Student: The binder, a nanobody, covers a patch of strands and adjoining loops on a CENP-V/GFA domain-containing protein from Pseudomonadota.

The target: MDEKHQGGCFCGKLRYETVGEPTRTAVCHCRYCQLRTGTAFGISVYFNTDQVTFNVAPSKTYSYDTEGGNTVVLTRCANCGTNVSWKMSLEALKDTIGIAGGTFDPPTFWYEVEREVFARSKADFCQVSSPQSFETSPVSKPVREDGGRLKGST

The starting binder: QVQLVESGGGLVQPGGSLRLSCAASGFTFSNYLMSWVRQAPGEGFEWVSSIFASGTPVDGDSAKGRFTTSRDDAKNTLYLQMSNLQPEDTGVYYCATVKPGTISWEFASWGQGTQVTVSS

In silico complex, binder last:
Amino acid sequence: MDEKHQGGCFCGKLRYETVGEPTRTAVCHCRYCQLRTGTAFGISVYFNTDQVTFNVAPSKTYSYDTEGGNTVVLTRCANCGTNVSWKMSLEALKDTIGIAGGTFDPPTFWYEVEREVFARSKADFCQVSSPQSFETSPVSKPVREDGGRLKGST
Amino acid sequence: QVQLVESGGGLVQPGGSLRLSCAASGFTFSNYLMSWVRQAPGEGFEWVSSIFASGTPVDGDSAKGRFTTSRDDAKNTLYLQMSNLQPEDTGVYYCATVKPGTISWEFASWGQGTQVTVSS
Repeated sequence: MDEKHQGGCFCGKLRYETVGEPTRTAVCHCRYCQLRTGTAFGISVYFNTDQVTFNVAPSKTYSYDTEGGNTVVLTRCANCGTNVSWKMSLEALKDTIGIAGGTFDPPTFWYEVEREVFARSKADFCQVSSPQSFETSPVSKPVREDGGRLKGST
Repeated sequence: QVQLVESGGGLVQPGGSLRLSCAASGFTFSNYLMSWVRQAPGEGFEWVSSIFASGTPVDGDSAKGRFTTSRDDAKNTLYLQMSNLQPEDTGVYYCATVKPGTISWEFASWGQGTQVTVSS
């Protein structure tokens, strides 16, 4: 049975529908997710690209490279700025698409969180209920070390 | 190849109605989220409405209360029923879609558009 879930941006102009279960879910404490959201962490819900459809609505992208050698292309609504999804360059991830887990229509958190990643950057006030916790990532190895405002925990 | 052909545009008086159609081919229509997008003279593109593969429509601000979006998967056709048209609705109306997993409308497939003119 392929359940469908819908979601989108704050203003409702950028919309998506997912079919079936996510391939991977995580709370991510990395500096990039903290900056993307302006909160302590992001919620990443991954699907195969053929599981997600989007409407044709004005959007903007922002691209950046990570310590893990991944290039991430974020997509946000051009009107309200909500970051909705992203694609990634790492070979293990190139056929997947990430959905910002808080952007689903209610019941917003219908999925289970399987892990937390980049716990080295976790805020002291946060506790995450997940079966697994990683100091960085189980799917990539660092190719650099960020400094300054992007530096992870020491 | 993806082909989208709009029709049903024309000249109508304020308060009038039009029904637009978009004939689709070159892909499995029933699996795609389909969208209507319009462009007024000298303006940027405006998202009008969409309909999920499930058949659930989502309306933009300009469409709420006045336009109805539907699809007929057996005919590979997307529809836009417009009512109570006003001069501000004048523009070229496009049928558009992105393949699954694609979000940026910069990668959308577009039809050639159909002109809607609302004038007294």

How should I read the comparisons?

Tutor: All structures and outcomes here are computed predictions, untested by experiment. Each variant is made from the best design so far, the incumbent, and compared with it. Changed residues are the binder's, and those they touch are the target's. Numbering is sequential, not an antibody scheme.

Student: What about S50D, F52V and W105Y? S50 grazes N55 and V56, F52 lies against Q6, R15, Y16 and E17, and W105 covers V56, A57 and P58.

Tutor: This variant is predicted to bind far more weakly, with no reliable placement on the target. Shrinking two aromatic side chains probably sacrifices packing, though the new charge could also contribute.

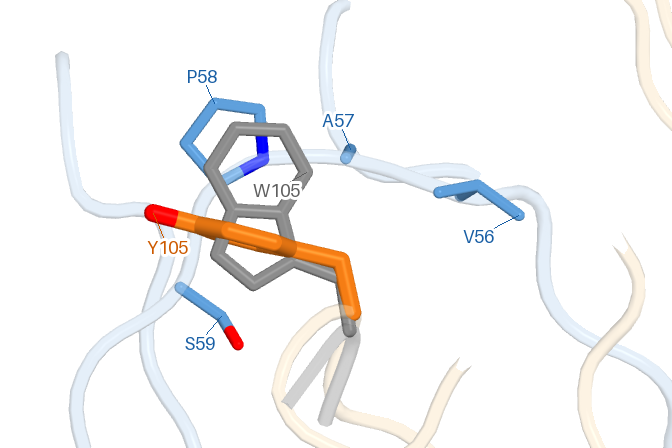
W105Y beside target V56, A57, P58 and S59, with the old side chain gray, the new orange and target residues blue. Each close-up shows one of several predicted models, with close polar atoms joined by dashes; the text counts only contacts that most of the models share.

Student: And L33R, F52L and G101S? L33 touches T53, F54 and N55, F52 covers the patch around R15, and G101 makes backbone-to-backbone hydrogen bonds with T49 and V52.

Tutor: Predicted binding is much weaker, and the new contacts are uncertain. Arginine may be hard to bury, leucine lacks the broad ring, and serine may distort a backbone shape that suits glycine.

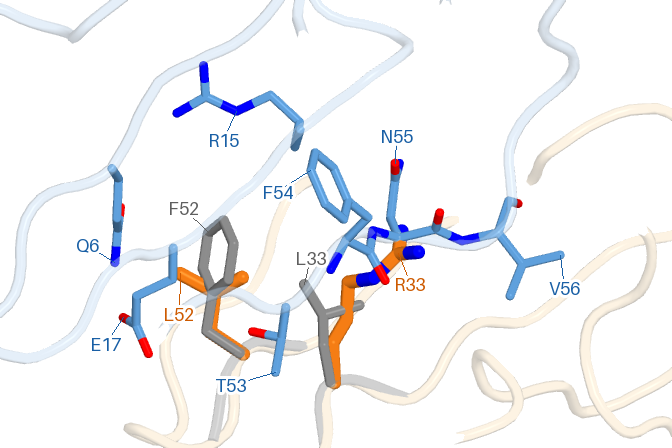
L33R and F52L, laid onto the earlier design's pose, near target R15, E17, T53 and N55.

Student: What do P100K and I103G do? P100 rests on D50 and T53, and I103 on L14, F54 and T75.

Tutor: The variant is predicted to bind more weakly and has no dependable pose. Removing proline and adding glycine could loosen the binder's CDR3 loop while giving up hydrophobic contact.

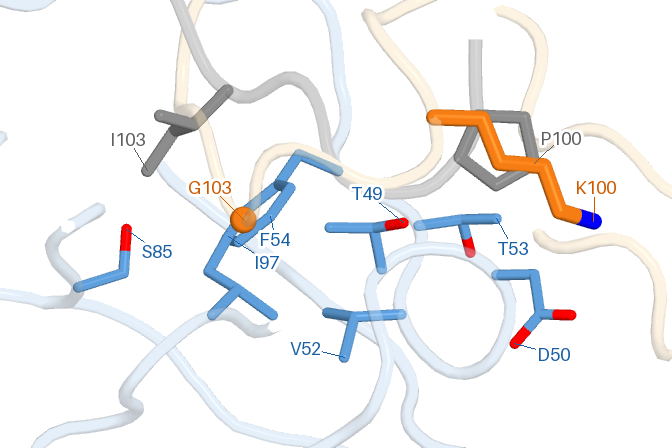
I103G and P100K, overlaid on the earlier design's pose, near target D50, T53 and F54.

Student: How about S35E and S104Y? S35 touches V56 and hydrogen-bonds to its backbone, while S104 has no lasting contact.

Tutor: This one is predicted to bind more tightly and becomes the incumbent. E35 keeps those contacts and adds N55, while Y104 brushes S59. Binder W47 gains V56 and P58, but binder S54 loses its hydrogen bond to E17. Added packing may outweigh the losses, though neither change can be credited alone.

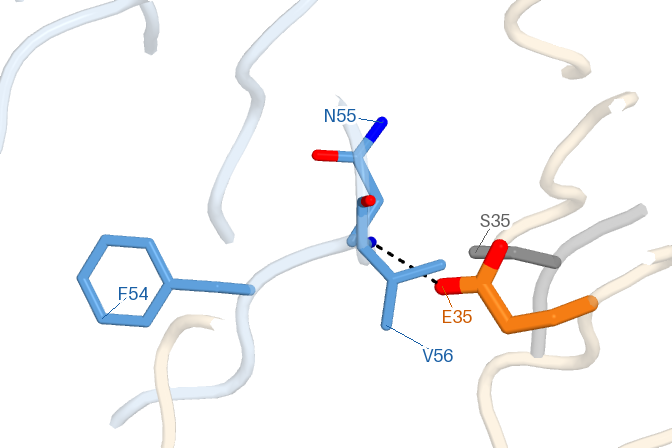
S35E beside target F54, N55 and V56.

Student: What follows from A53P and I103P? A53 has no steady partner, and I103 now sits against F54 and T75.

Tutor: Binding is predicted to weaken sharply. P103 keeps F54 but loses T75, and P53 just reaches K4 and E17. Proline restricts the backbone, so a loop may fit less well, but either change could be responsible.

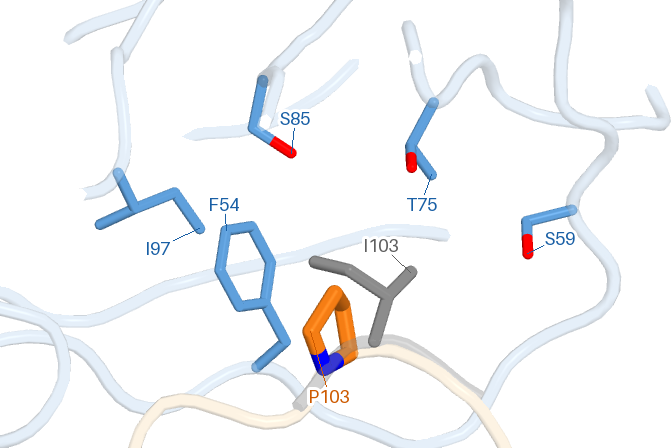
I103P near target F54, T75 and S85.

Student: And L33M, V98N and Y104G? L33 now touches T53 and N55, V98 skims F54 and V56, and Y104 brushes S59.

Tutor: Tighter binding is predicted, so all three pass into a new incumbent. M33 meets F54 and N55, G104 grazes V56, and N98 touches T53 and hydrogen-bonds to the F54 backbone. Valine's side chain cannot make that bond, which plausibly helps, although its effect is not isolated.

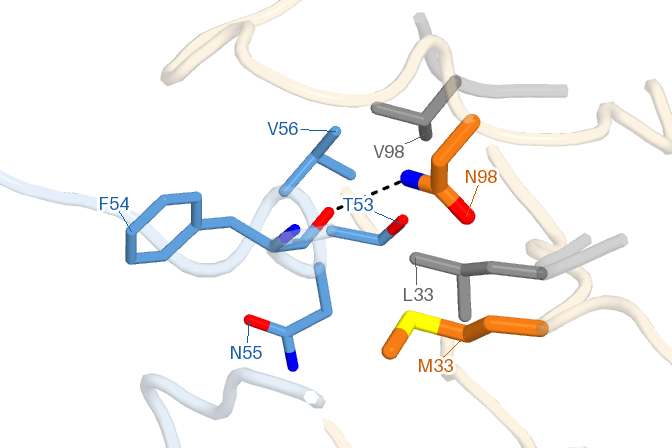
L33M and V98N along target T53, F54, N55 and V56.

Student: What happens with N31G, S50R and F52G? The N31 backbone hydrogen-bonds to K4, S50 touches and hydrogen-bonds to N55, and F52 covers Q6, R15, Y16 and E17.

Tutor: The result is predicted to bind far more weakly, without a trustworthy pose. Glycine removes the whole ring at 52, and arginine may crowd the space serine occupies.

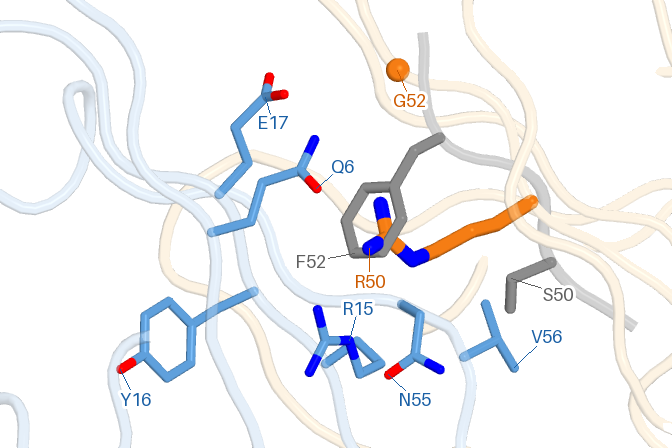
S50R and F52G near target Q6, R15, Y16, E17 and N55.

Student: Consider E35D, T102L and I103L. E35 touches N55 and V56 and bonds to the V56 backbone, T102 skims F54, and I103 meets F54 and T75.

Tutor: Predicted binding is about the same, so the incumbent stays. Each new residue keeps its predecessor's contacts, with some packing gained and lost elsewhere. Positions 35 and 103 seem to tolerate close chemical relatives, and 102 appears peripheral.

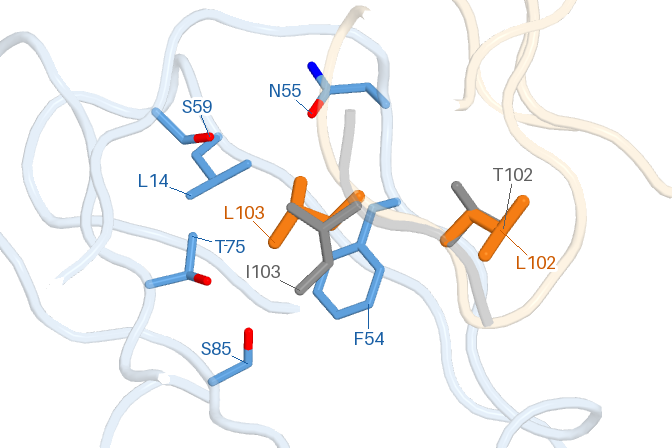
I103L and T102L near target L14, F54 and T75.

Student: What about E35F and N98W? The existing side chains hydrogen-bond to the backbones of V56 and F54, respectively.

Tutor: That pair is predicted to bind much more weakly, and no clear pose emerges. Phenylalanine cannot replace glutamate's hydrogen bond, and two large rings probably overfill the space beside the target's backbone.

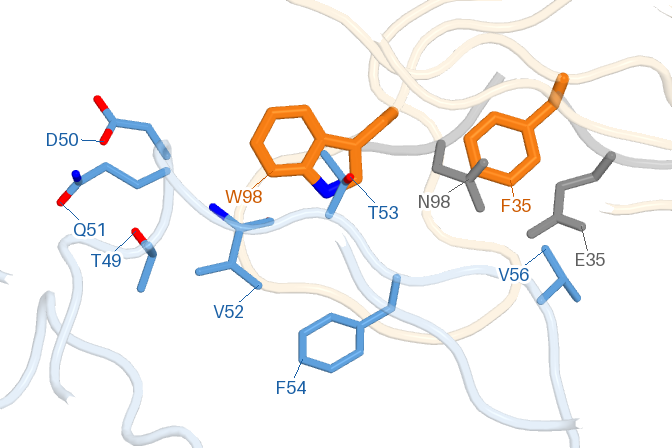
N98W and E35F near target T53, F54 and V56.

Student: And E35Y, N98D and T102Q? E35 and N98 hold those same bonds, and T102 lightly touches F54.

Tutor: Far weaker binding is predicted here too, with the contacts unresolved. Tyrosine may be too bulky at 35, and aspartate, although shaped like asparagine, adds charge and loses the amide's hydrogen-bond donor.

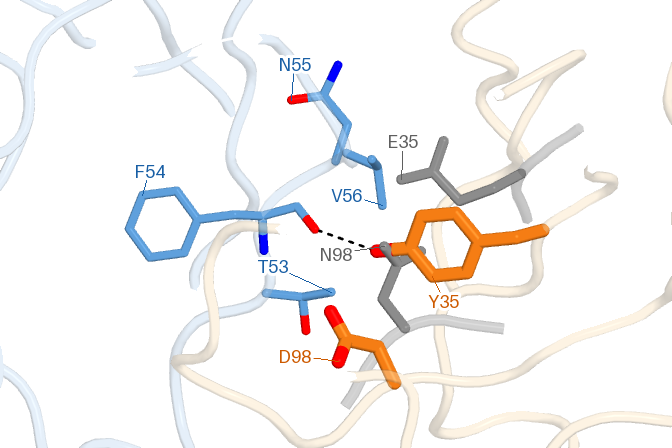
E35Y and N98D beside target T53, F54, N55 and V56.

Student: How do N31E, S50Y and T102L fare? N31 bonds through its backbone to K4, S50 bonds to N55, and T102 skims F54.

Tutor: The variant is predicted to bind far more weakly and cannot be placed reliably. T102L also appears in the variant with unchanged predicted binding, so suspicion falls on the others, perhaps tyrosine crowding target N55.

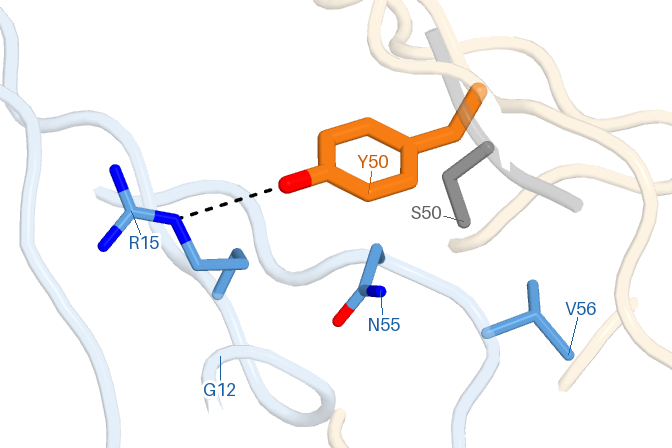
S50Y near target G12, R15, N55 and V56.

Student: What of E35F, V58Y and G104F? E35 holds N55 and V56, V58 leans on K13 and R15, and G104 grazes V56.

Tutor: Predicted binding falls steeply, leaving no credible pose. All three add rings, so crowding is plausible. Each variant with an aromatic residue at 35 fares badly, though always alongside other changes.

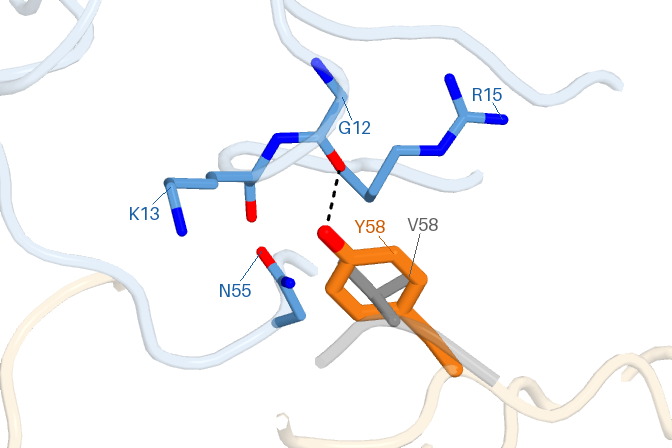
V58Y near target G12, K13, R15 and N55.

Student: And N31L, G101N and F107D? The N31 backbone bonds to K4, the G101 backbone to T49 and V52, and F107 rests against V56.

Tutor: This design is predicted to bind much more weakly, and its placement is uncertain. Aspartate would put charge against a hydrophobic valine, and asparagine may disturb the close backbone pairing at 101.

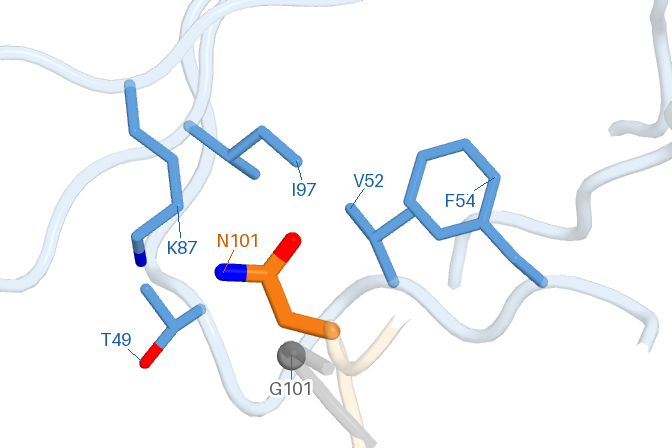
G101N near target T49, V52, F54 and K87.

Student: What comes of D59R, I103Y and G104R? D59 brushes K13, I103 meets F54 and T75, and G104 grazes V56.

Tutor: Much weaker binding is predicted. Yet Y103 keeps both partners, adds L14 and hydrogen-bonds to S85. R104 still grazes V56, and R59 has no stable contact. Binder S54 regains E17, but binder W47 loses K13, V56 and P58, so local gains may come at the framework's expense.

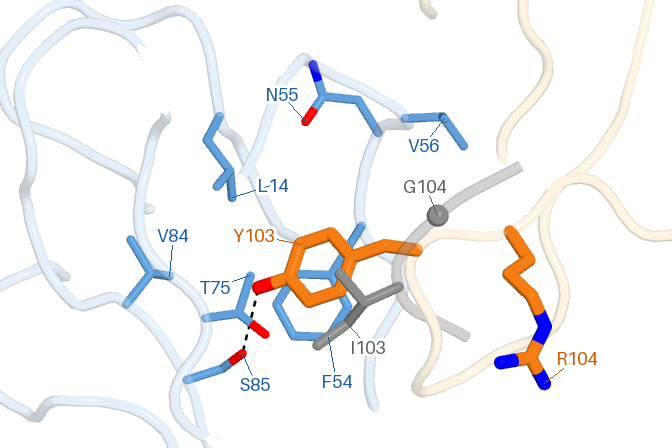
I103Y and G104R near target L14, F54, V56, T75 and S85.

Student: How about M33L, E35S and I103P? M33 touches F54 and N55, E35 holds N55 and V56, and I103 meets F54 and T75.

Tutor: The variant is predicted to bind more tightly and becomes the incumbent. The restored L33 adds T53, S35 keeps the V56 backbone bond, and P103 touches both F54 and T75. Binder A53 and S54 gain hydrogen bonds to E17, which may outweigh binder W47 losing V56, A57 and P58. Proline evidently fits at 103 here, so the earlier double-proline setback may reflect A53P or the different surrounding sequence.

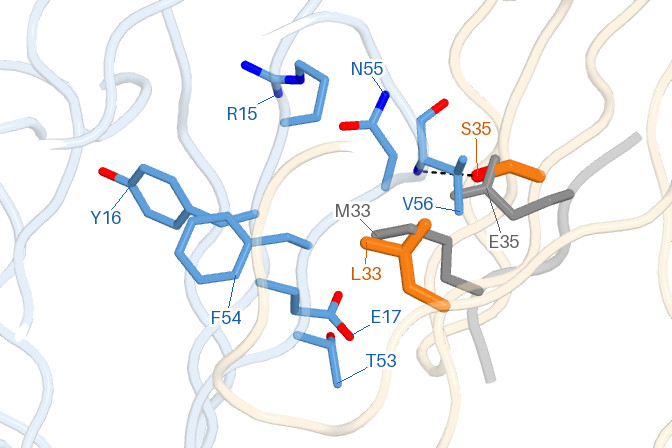
M33L and E35S near target E17, T53, F54, N55 and V56.

Student: Which design is best overall?

Tutor: That incumbent: QVQLVESGGGLVQPGGSLRLSCAASGFTFSNYLMSWVRQAPGEGFEWVSSIFASGTPVDGDSAKGRFTTSRDDAKNTLYLQMSNLQPEDTGVYYCATNKPGTPGWEFASWGQGTQVTVSS

It differs from the start by V98N, I103P and S104G, and is predicted to bind far more tightly, with a confidently modelled interface. In this complex, binder N98 bonds to the backbone of target N55 rather than F54.

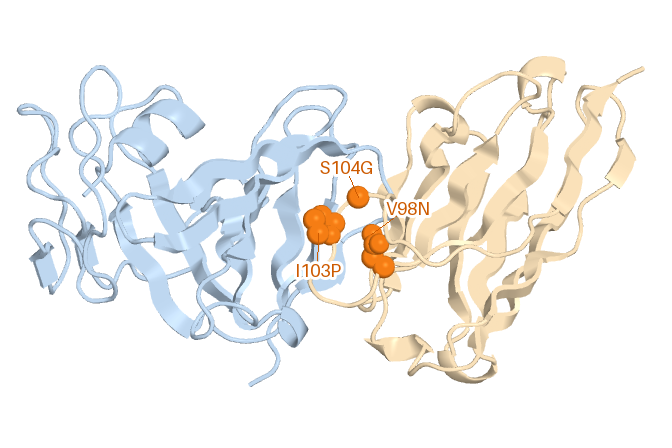
The final complex, with the target pale blue, the binder pale orange and side chains that differ from the start as orange spheres.

Student: So what does this target want from a binder?

Tutor: The predictions favor hydrophobic cover around target F54 and V56, combined with hydrogen bonds to the nearby backbone. On the binder, L33 and a moderately sized nonpolar residue at 103 cover F54, while V37, A96, W105, A108 and W110 surround V56. Serine or an acidic residue at 35, asparagine at 98 and glycine at 101 supply bonds to the target's backbone. Alongside, the aromatic F52 covers target Q6 and R15 to E17, binder S54 bonds to E17, and binder D61 forms a salt bridge with K13.

Because the changes come in groups, individual rules remain inferences. Still, the predictions favor keeping the rings at 52, 105 and 107 and the glycine at 101, and avoiding aromatics at 35, bulk or charge at 50 and 98, and arginine at 33.